The target is a TonB-dependent receptor from Flavobacterium.

Target sequence: MKKIISLFFCHLAILSFGQEAATKSKVIRGFVFDNSYYASIPLPAVEIPIEIIGMERKTKTDNDGKFEIEAKEGDVLIIHDAFIKTQKILITDKNCYEINLGTVIESYPIYFQSKKVARQNSRYYRKLVKKVMKKIESGFYNCLD

Starting antibody Fv, numbered sequentially along each chain: VH: QVQLQHSGGGLEQPGGSLRISCAASGFTSKNTYDSWVRQAPGKGLQWVSTIKRLGNPVHYADSVRGRFTVSRDTSKNMVYLQMNSLRVEDTALYYCVKQDWSDFFWGQGTLVTVSS VL: DIQMTQSPATLSVSPGETVTLSCRASQSVYYFLAWYRHKAGQAPMILVSGQNKRASGAPARFSGSGYGTEFTLTITSLQSEDFAVYYCLQTGQRPYTFGQGTKVEVK

The two are predicted to dock like this:
């Protein structure tokens, strides 16, 4: 049996780990959006978990879809939620990230709900779109690095 | 300190309807998802449905899609599963599962039996 | 759907032994894999989740490993309550799917 070969491959795997990345932590921030059935524009994705692969450091987006987390260049963020496709984001020299999760995944379109619930949702999203449009126009969501 | 109390199980005939529910205590408003998981006699665990606390997305297993409806009453901290057009293969022990981030909290389960 | 395959199907061991259970996913689930212990008449107990982190309240003898498609649960020094069925659950992609279970029984 070639035990020496097995140990050699283990050392190669360790050496390929991103050891040339910057070693100093920095606070990064970002804005996360998704595409809702009810809206013609991307909306802030709220309470979306964000983790760093290989670490226990995590956060979640706020009501504006904003997050902040301490990370280093070469770290990988993983964005995972029950209703979106998982995304990985490589941390570079940038301090701010704009992320679109795409279309929310669901078994039923929201309009199969009762007329009362559908009306409440329609009013909620209409109000939210108006607020978001004003913030977009003001540059609130822009990453200016 | 989180406690989940099931109710609403029982015996039904094929084609019938049943509503099961799950009440939570000790929860903060931070739980992200409410889910139903079932285990048929002699079978493994199957994820049935999930509903997100914020927003409106729901997801169902294909085997129950169009027949089951998951809903919440947040003022009572309740989760419901309305089961329509019941089939014999829906016979199972039904667990409610509440998720807070990566933590999952399971109820004791309620038995639903569908037989002629 | 992602198929989860557990091995072995049944494991016969004595108390105090160390065992390793395996779970394979048909496609990558990253680290979104949980392990459960399920004793008859009780709710499933979560043992490991997140990035192979032992769940709150799970005994220290449980440890998880894996990323992508290959995962293991290690139980050191088996106790009487550990003779049960163990399930892996992937939460990396909808629909969430369980493995078929590994039954750990006393020799």
């Amino acid at each position: 049996m070639k035990k020496i070969i097995s140990l050699f491959f283990c050392h190669l795997a360790i050496l390929s780990f991103g050891q040339e990345a910057a070693t100093k932590s920095k606070v990064i921030r970002g804005f996360v959006f998704d595409n809702s059935y009810y809206a013609s524009i991307p909306l802030p994705a709220v309470e979306i978990p964000i983790e760093i692969i290989g670490m226990e450091r995590k956060t979640k987006t706020d009501n504006d879809g904003k997050f902040e987390i301490e990370a280093k260049e070469g770290d990988v963020l993983i964005i995972h939620d029950a209703f979106i496709k998982t995304q990985k984001i490589l941390i570079t020299d940038k301090n701010c990230y704009e992320i679109n999760l795409g279309t929310v995944i669901e078994s039923y379109p929201i309009y199969f709900q009762s007329k009362k619930v559908a009306r409440q949702n329609s009013r909620y999203y209409r109000k939210l779109v108006k607020k978001v449009m004003k913030k977009i126009e003001s540059g609130f969501y822009n990453c200016l690095d | 300190q989180v406690q989940l109390q099931h109710s609403g199980g029982g015996l039904e005939q094929p084609g019938g309807s049943l509503r099961i529910s799950c009440a939570a205590s000790g929860f903060t408003s931070k739980n992200t998802y409410d889910s139903w998981v079932r285990q048929a006699p002699g079978k493994g665990l199957q994820w049935v449905s999930t509903i997100k606390r914020l927003g409106n997305p729901v997801h169902y297993a294909d085997s129950v899609r169009g027949r089951f409806t998951v809903s919440r009453d947040t003022s009572k901290n309740m989760v419901y599963l309305q089961m329509n057009s019941l089939r014999v293969e829906d016979t199972a022990l039904y667990y409610c599962v509440k998720q807070d981030w990566s933590d999952f909290f399971w109820g004791q389960g309620t038995l639903v039996t569908v037989s002629s | 759907d992602i198929q989860m395959t557990q091995s072995p199907a049944t494991l016969s061991v004595s108390p105090g032994e160390t065992v390793t259970l395996s779970c394979r996913a048909s496609q990558s689930v990253y680290y979104f894999l949980a392990w459960y212990r399920h004793k008859a008449g009780q709710a499933p107990m979560i043992l490991v989740s997140g990035q192979n982190k032992r769940a709150s309240g799970a005994p220290a003898r449980f440890s998880g490993s894996g990323y992508g498609t290959e995962f293991t649960l290690t139980i050191t020094s088996l106790q009487s309550e550990d003779f049960a069925v163990y399930y892996c659950l992937q939460t990396g992609q909808r629909p969430y799917t369980f493995g078929q279970g590994t039954k750990v029984e006393v020799k």

Every structure and every effect on binding described here comes from computational prediction, and none has been measured.

## Mutant 1: VH 53, VL 32 and VL 94

The first mutant combines VH Arg53Ile, VL Phe32His and VL Arg94Lys. In the starting design, our baseline, VH Arg53 only grazes the target's Glu47. VL Phe32 packs against the target's Ile78 and His80, and VL Arg94 hydrogen-bonds to the backbone of its Ala82.

The mutant ranks far lower, with no reliable binding pose. Histidine may be too polar for the surface beside Ile78, but with simultaneous mutations and no structure to trust, the cause stays open.

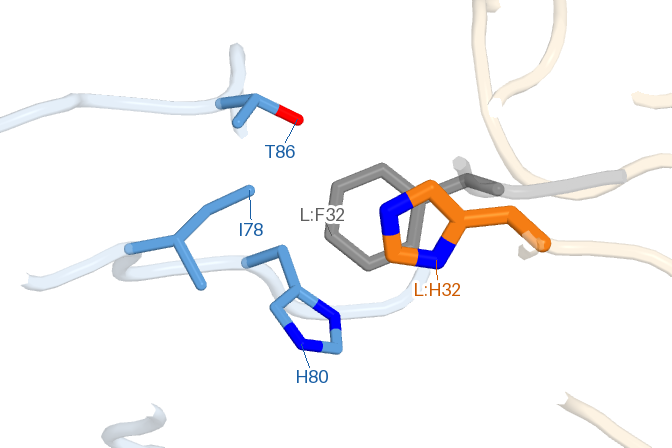
VL Phe32His beside the target's Ile78, His80 and Thr86, with the old side chain in gray, the new one in orange and target residues in blue. In every panel, a dashed line is a polar contact in that particular model; the description keeps to bonds found in a majority of the models.

## Mutant 2: VH 52, VH 102 and VL 31

Next come VH Lys52Ile, VH Ser102Pro and VL Tyr31Gly. VH Lys52, in CDR-H2, forms a salt bridge with the target's Asp81 and rests on its Phe83, while VH Ser102 has no lasting contact. VL Tyr31, in CDR-L1, hydrogen-bonds to the target's Glu51 and packs against Glu51, Ile53 and Ile78.

Predicted affinity falls sharply, and the complex cannot be modelled with confidence. Isoleucine cannot pair with an acid, glycine leaves nothing to pack, and proline restricts the backbone of CDR-H3. Any of these could be responsible.

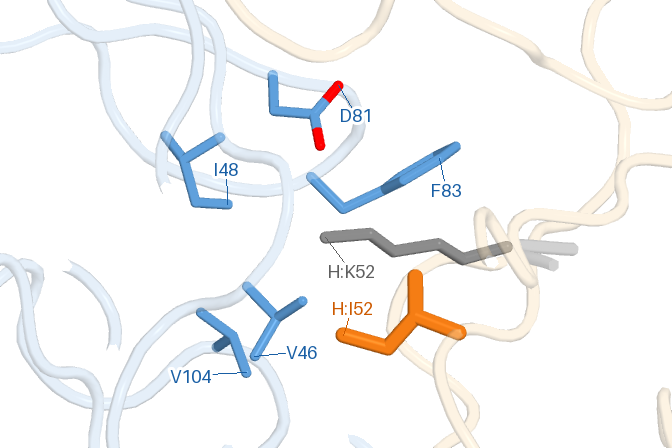
VH Lys52Ile among the target's Val46, Ile48, Asp81 and Phe83.

## Mutant 3: VH 33

VH Tyr33Gln is made alone. This CDR-H1 tyrosine hydrogen-bonds to Asp81 and packs against Ala82 and Phe83, all in one target loop.

The mutation is predicted to be very harmful, and no dependable pose emerges. Glutamine can still donate a hydrogen bond, so that ability alone seems insufficient. The loop probably favors a rigid ring that covers its nonpolar side chains while positioning a hydroxyl at the acid.

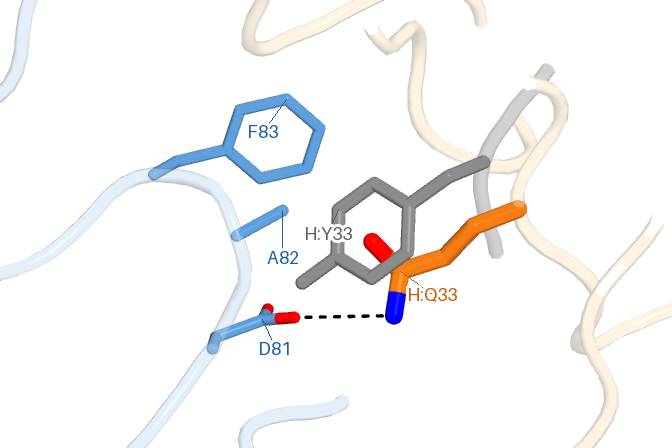
VH Tyr33Gln next to the target's Asp81, Ala82 and Phe83.

## Mutant 4: VL 31

VL Tyr31Ile replaces the tyrosine that lies across the target's Glu51, Ile53 and Ile78 and hydrogen-bonds to Glu51.

The predicted effect is strongly negative, leaving no convincing pose. Being hydrophobic is apparently not enough here. Short, branched isoleucine lacks both the ring and the hydroxyl, and this mutant cannot tell us which matters more.

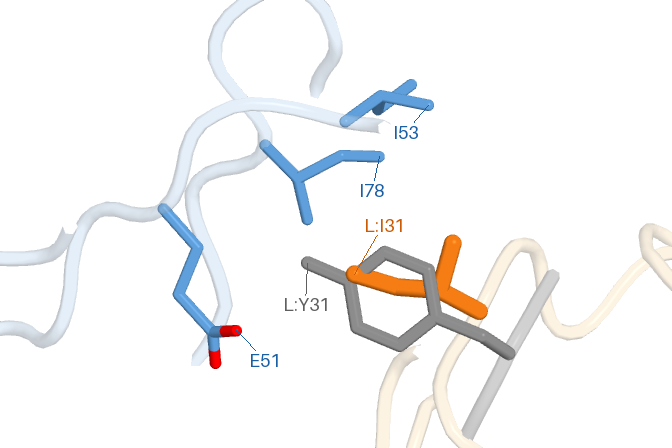
VL Tyr31Ile with the target's Glu51, Ile53 and Ile78.

## Mutant 5: VL 31

VL Tyr31Phe removes only the hydroxyl that bonds to the target's Glu51.

This is predicted to be harmless but brings no gain, so the baseline keeps tyrosine. Phenylalanine loses the hydrogen bond yet still packs against Glu51, Ile53 and Ile78. Read alongside the isoleucine mutant, this suggests that the broad aromatic ring does most of the work.

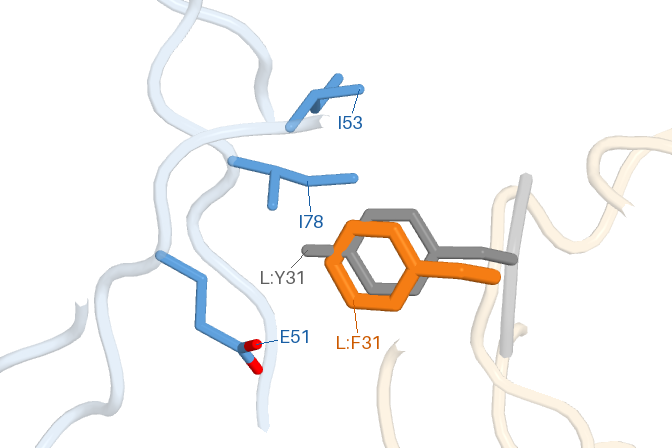
VL Tyr31Phe with the target's Glu51, Ile53 and Ile78.

## Mutant 6: VH 102

VH Ser102Tyr enlarges a CDR-H3 residue that makes no consistent contact with the target.

Predicted affinity rises, and this mutant becomes the baseline. The new tyrosine packs against Glu51, on a target strand, and hydrogen-bonds to it. Its neighbor VH Trp101 now packs against Glu51 too, while the target's Lys60 gains a hydrogen bond from VH Thr32 and a salt bridge with VH Asp100. Tyrosine probably spans a gap that serine could not, and may help seat the surrounding loops.

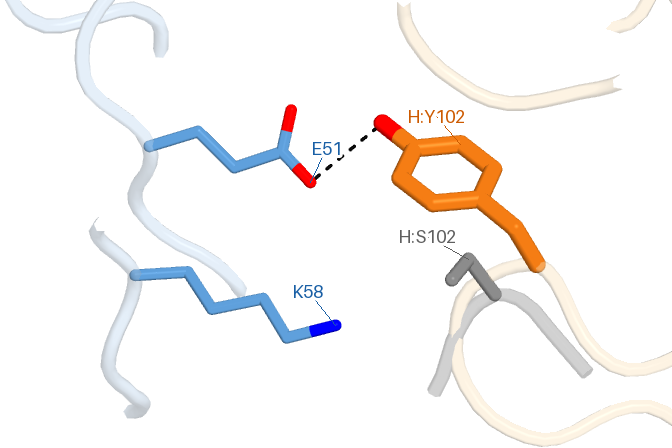
VH Ser102Tyr near the target's Glu51 and Lys58.

## Mutant 7: VH 54

VH Leu54Tyr alters a CDR-H2 residue that leans on the target's Val46 and Glu47.

The mutant ranks about level with the baseline and is not carried forward. Tyrosine touches the same target residues and adds no hydrogen bond. Leucine seems to supply the available packing already.

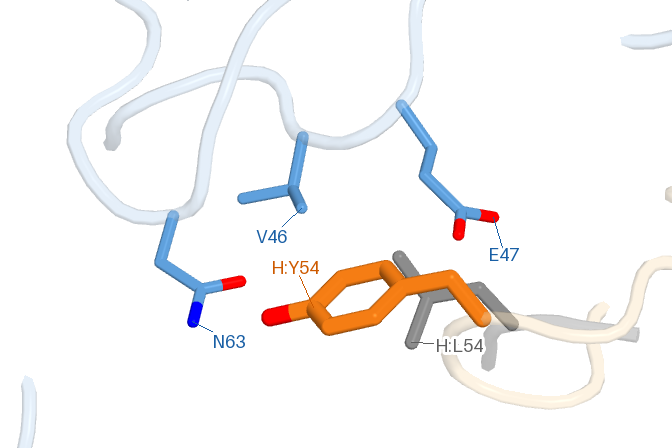
VH Leu54Tyr near the target's Val46, Glu47 and Asn63.

## Mutant 8: VH 33, VH 59 and VL 30

This mutant carries VH Tyr33Ile, VH His59Leu and VL Tyr30Gln. In the current baseline, VH Tyr33 packs on the target's Ala82 and Phe83 and hydrogen-bonds to Asp81 and the Ala82 backbone. VH His59 also touches Phe83, and VL Tyr30 lies against the target's Ile78, Thr86 and Lys88.

Together the mutations are predicted to be very harmful, and the antibody's placement becomes uncertain. Losing VH Tyr33 is a plausible cause, given the glutamine result, although the other mutations may contribute.

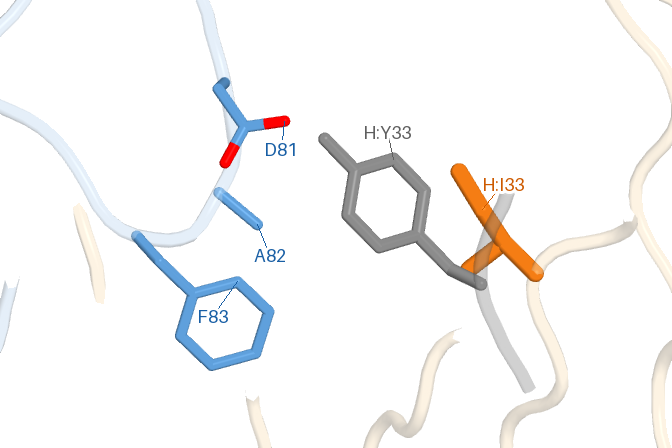
VH Tyr33Ile, overlaid on the baseline's pose, with the target's Asp81, Ala82 and Phe83.

## Mutant 9: VH 32, VH 52 and VL 32

Here the mutations are VH Thr32Leu, VH Lys52Tyr and VL Phe32Val. VH Thr32 hydrogen-bonds to the target's Lys60. VH Lys52 pairs with the target's Asp81 and packs on Asp81 and Phe83, and VL Phe32 covers its Ile78 and His80.

The mutant ranks far below the baseline and yields no trustworthy pose. Leucine has no hydroxyl, tyrosine has no positive charge, and valine has less reach than phenylalanine. VH Lys52 and VL Phe32 both look important, but neither has been changed alone.

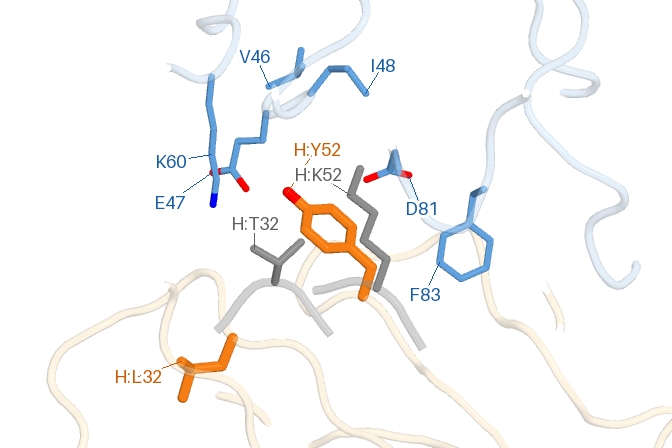
VH Lys52Tyr and VH Thr32Leu, overlaid on the baseline's pose, near the target's Glu47, Lys60, Asp81 and Phe83.

## Mutant 10: VH 29

VH Ser29Gly removes a CDR-H1 side chain that has no stable contact with the target.

Predicted affinity is essentially unchanged, and the baseline stands. Glycine makes no steady contact either, as expected for a position off the binding surface. Elsewhere VH Arg65 picks up a hydrogen bond to the backbone of the target's Ser107, with no evident benefit.

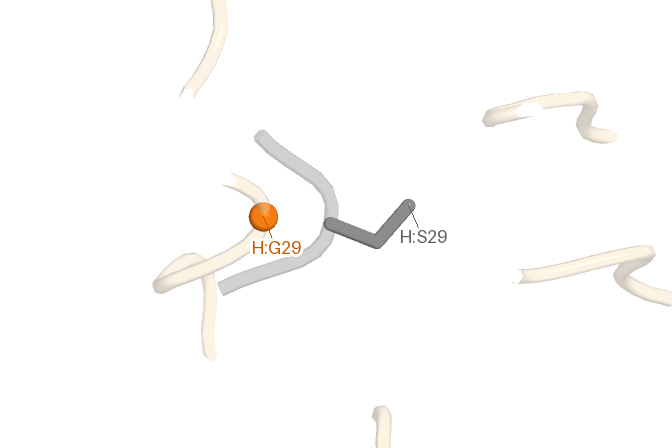
VH Ser29Gly, with no target residue near enough to be drawn.

## Mutant 11: VH 33, VH 53 and VH 102

VH Tyr33Leu, VH Arg53Ser and VH Tyr102Lys are made together. VH Tyr33 holds the target loop from Asp81 to Phe83, VH Arg53 now forms a salt bridge with the target's Glu47, and VH Tyr102 packs and hydrogen-bonds at its Glu51.

The predicted effect is large and negative. Leucine still packs on Ala82 and Phe83 but makes no hydrogen bonds, and serine loses Glu47. Lysine does not pair with Glu51, merely brushing the target's Lys58. The bonds to Lys60 disappear as well, and new contacts from VH Ser29 and VH Asn31 around Glu47 evidently do not compensate. The damage may be spread over several sites.

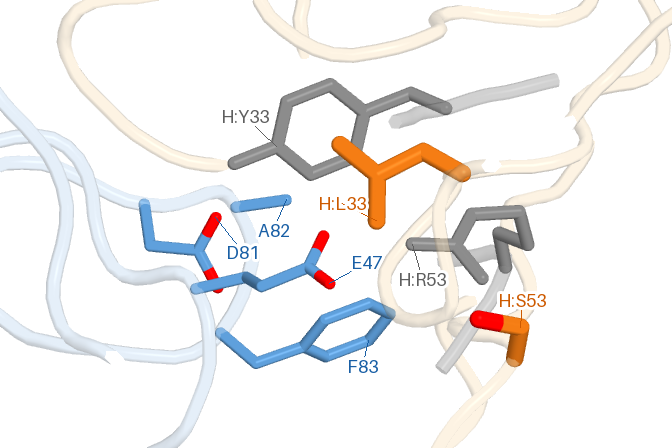
VH Tyr33Leu and VH Arg53Ser with the target's Glu47, Asp81, Ala82 and Phe83.

## Mutant 12: VH 58, VL 30 and VL 94

This mutant brings together VH Val58Thr, VL Tyr30Glu and VL Arg94Leu. VH Val58 packs against Tyr108 in a target helix. VL Tyr30 lies on the target's Ile78, Thr86 and Lys88, and VL Arg94, in CDR-L3, now rests against its Ala82.

The combination ranks higher, and all three mutations pass into the baseline. Glutamate keeps the packing on Ile78 and Lys88 and adds a salt bridge to Lys88. Leucine packs on Phe83 as well as Ala82, while threonine only skims Phe83 and Tyr108. The gain plausibly comes from matching an acid to a lysine and a nonpolar side chain to a nonpolar loop, though the individual shares cannot be separated.

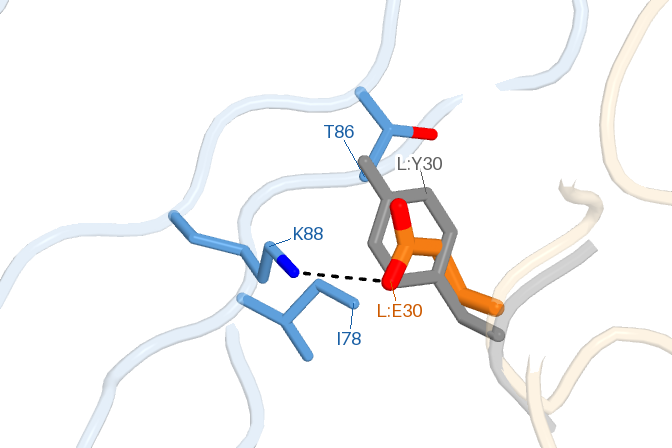
VL Tyr30Glu with the target's Ile78, Thr86 and Lys88.

## Mutant 13: VH 57, VL 31 and VL 92

The mutations are VH Pro57Asn, VL Tyr31Lys and VL Gly92Ser. VH Pro57 sits against the target's Phe83, VL Tyr31 spans its Glu51, Ile53 and Ile78, and VL Gly92 just reaches its His80 and Thr86.

Predicted affinity falls, so the baseline is kept. Asparagine still packs on Phe83, serine makes a backbone hydrogen bond to His80, and lysine forms a salt bridge with Glu51. However, the ring's packing is gone, and VH His59 loses its contact with Phe83. The new polar bonds probably cannot repay the lost packing, which would fit the earlier results at VL 31.

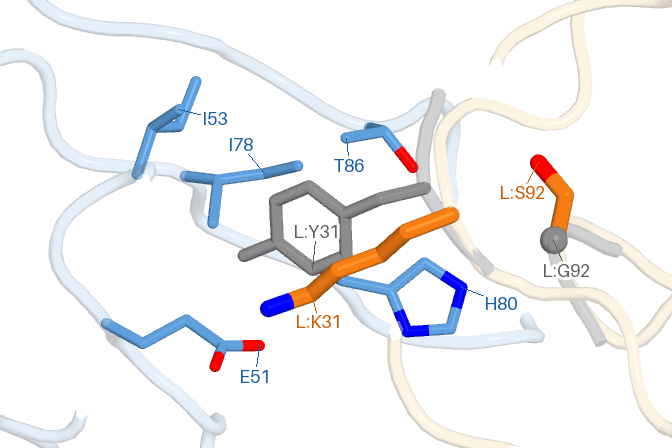
VL Tyr31Lys and VL Gly92Ser near the target's Glu51, Ile53, Ile78, His80 and Thr86.

## Mutant 14: VH 33, VH 54 and VL 31

This mutant combines VH Tyr33Lys, VH Leu54Phe and VL Tyr31Leu. VH Tyr33 grips the target's Asp81, Ala82 and Phe83, VH Leu54 touches its Val46 and Glu47, and VL Tyr31 covers its Glu51, Ile53 and Ile78.

The set is predicted to be harmful and is not adopted. Lysine forms a salt bridge with Asp81 and touches Ala82 but gives up Phe83. Phenylalanine has no persistent contact, and leucine makes only glancing contact with Ile53. The salt bridges to the target's Glu47 and Lys60 are also lost. Once more, a new charge pair seems a poor exchange for well-placed rings.

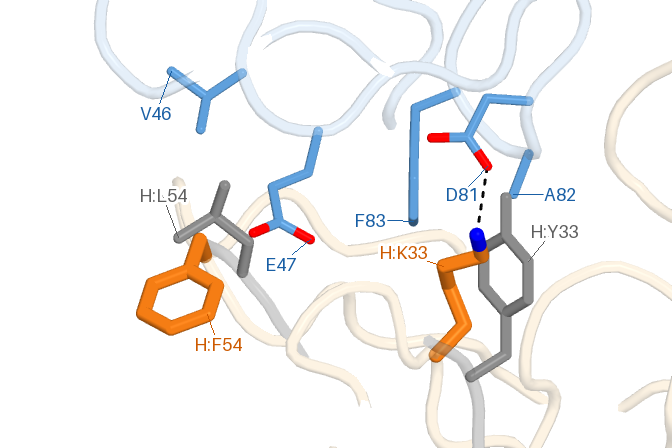
VH Tyr33Lys and VH Leu54Phe with the target's Val46, Glu47, Asp81, Ala82 and Phe83.

## What the predictions favor

The best design is mutant 12, which carries VH Val58Thr, VH Ser102Tyr, VL Tyr30Glu and VL Arg94Leu. It ranks far higher than the starting antibody, and its interface is modelled with confidence.

Final design: VH: QVQLQHSGGGLEQPGGSLRISCAASGFTSKNTYDSWVRQAPGKGLQWVSTIKRLGNPTHYADSVRGRFTVSRDTSKNMVYLQMNSLRVEDTALYYCVKQDWYDFFWGQGTLVTVSS VL: DIQMTQSPATLSVSPGETVTLSCRASQSVEYFLAWYRHKAGQAPMILVSGQNKRASGAPARFSGSGYGTEFTLTITSLQSEDFAVYYCLQTGQLPYTFGQGTKVEVK

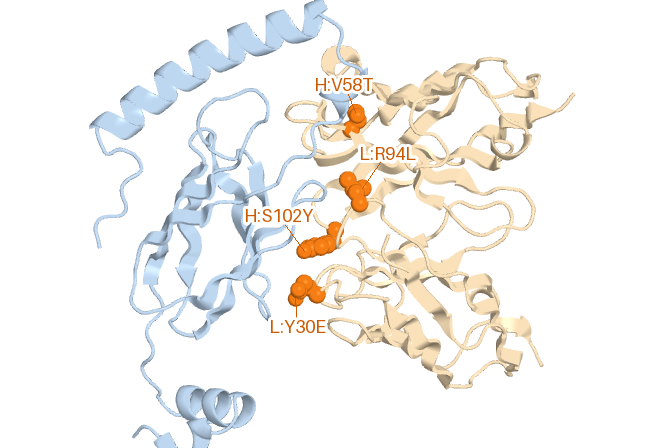
The whole final complex, with the target in pale blue, the antibody in pale orange and side chains that differ from the start as orange spheres.

At the target loop from Asp81 to Phe83, the predictions favor tyrosine at VH 33, which packs and hydrogen-bonds at once. VH Lys52 supplies a positive charge for Asp81, and leucine at VL 94 suits the nonpolar Ala82 and Phe83.

The surface around the target's Glu51, Ile53 and Ile78 favors aromatic rings. Tyrosine or phenylalanine serves at VL 31, and tyrosine at VH 102 is the only improvement traced to a single mutation. VL Phe32 and VH Trp101 extend this packing toward the target's His80 and Lys60, respectively.

Around these patches, the favored design matches charges: VL Glu30 with the target's Lys88, VH Asp100 with Lys60, VH Arg53 with Glu47, and VL Lys53 with Glu56. The separate value of each pair is untested.

The predictions argue against replacing the rings at VH 33 and VL 31 with aliphatic or flexible polar side chains, even ones that form a salt bridge. VH Lys52 and VL Phe32 are also best kept, although that evidence comes only from combined mutants. Extra bulk at VH 54 and trimming at VH 29 offer no predicted gain.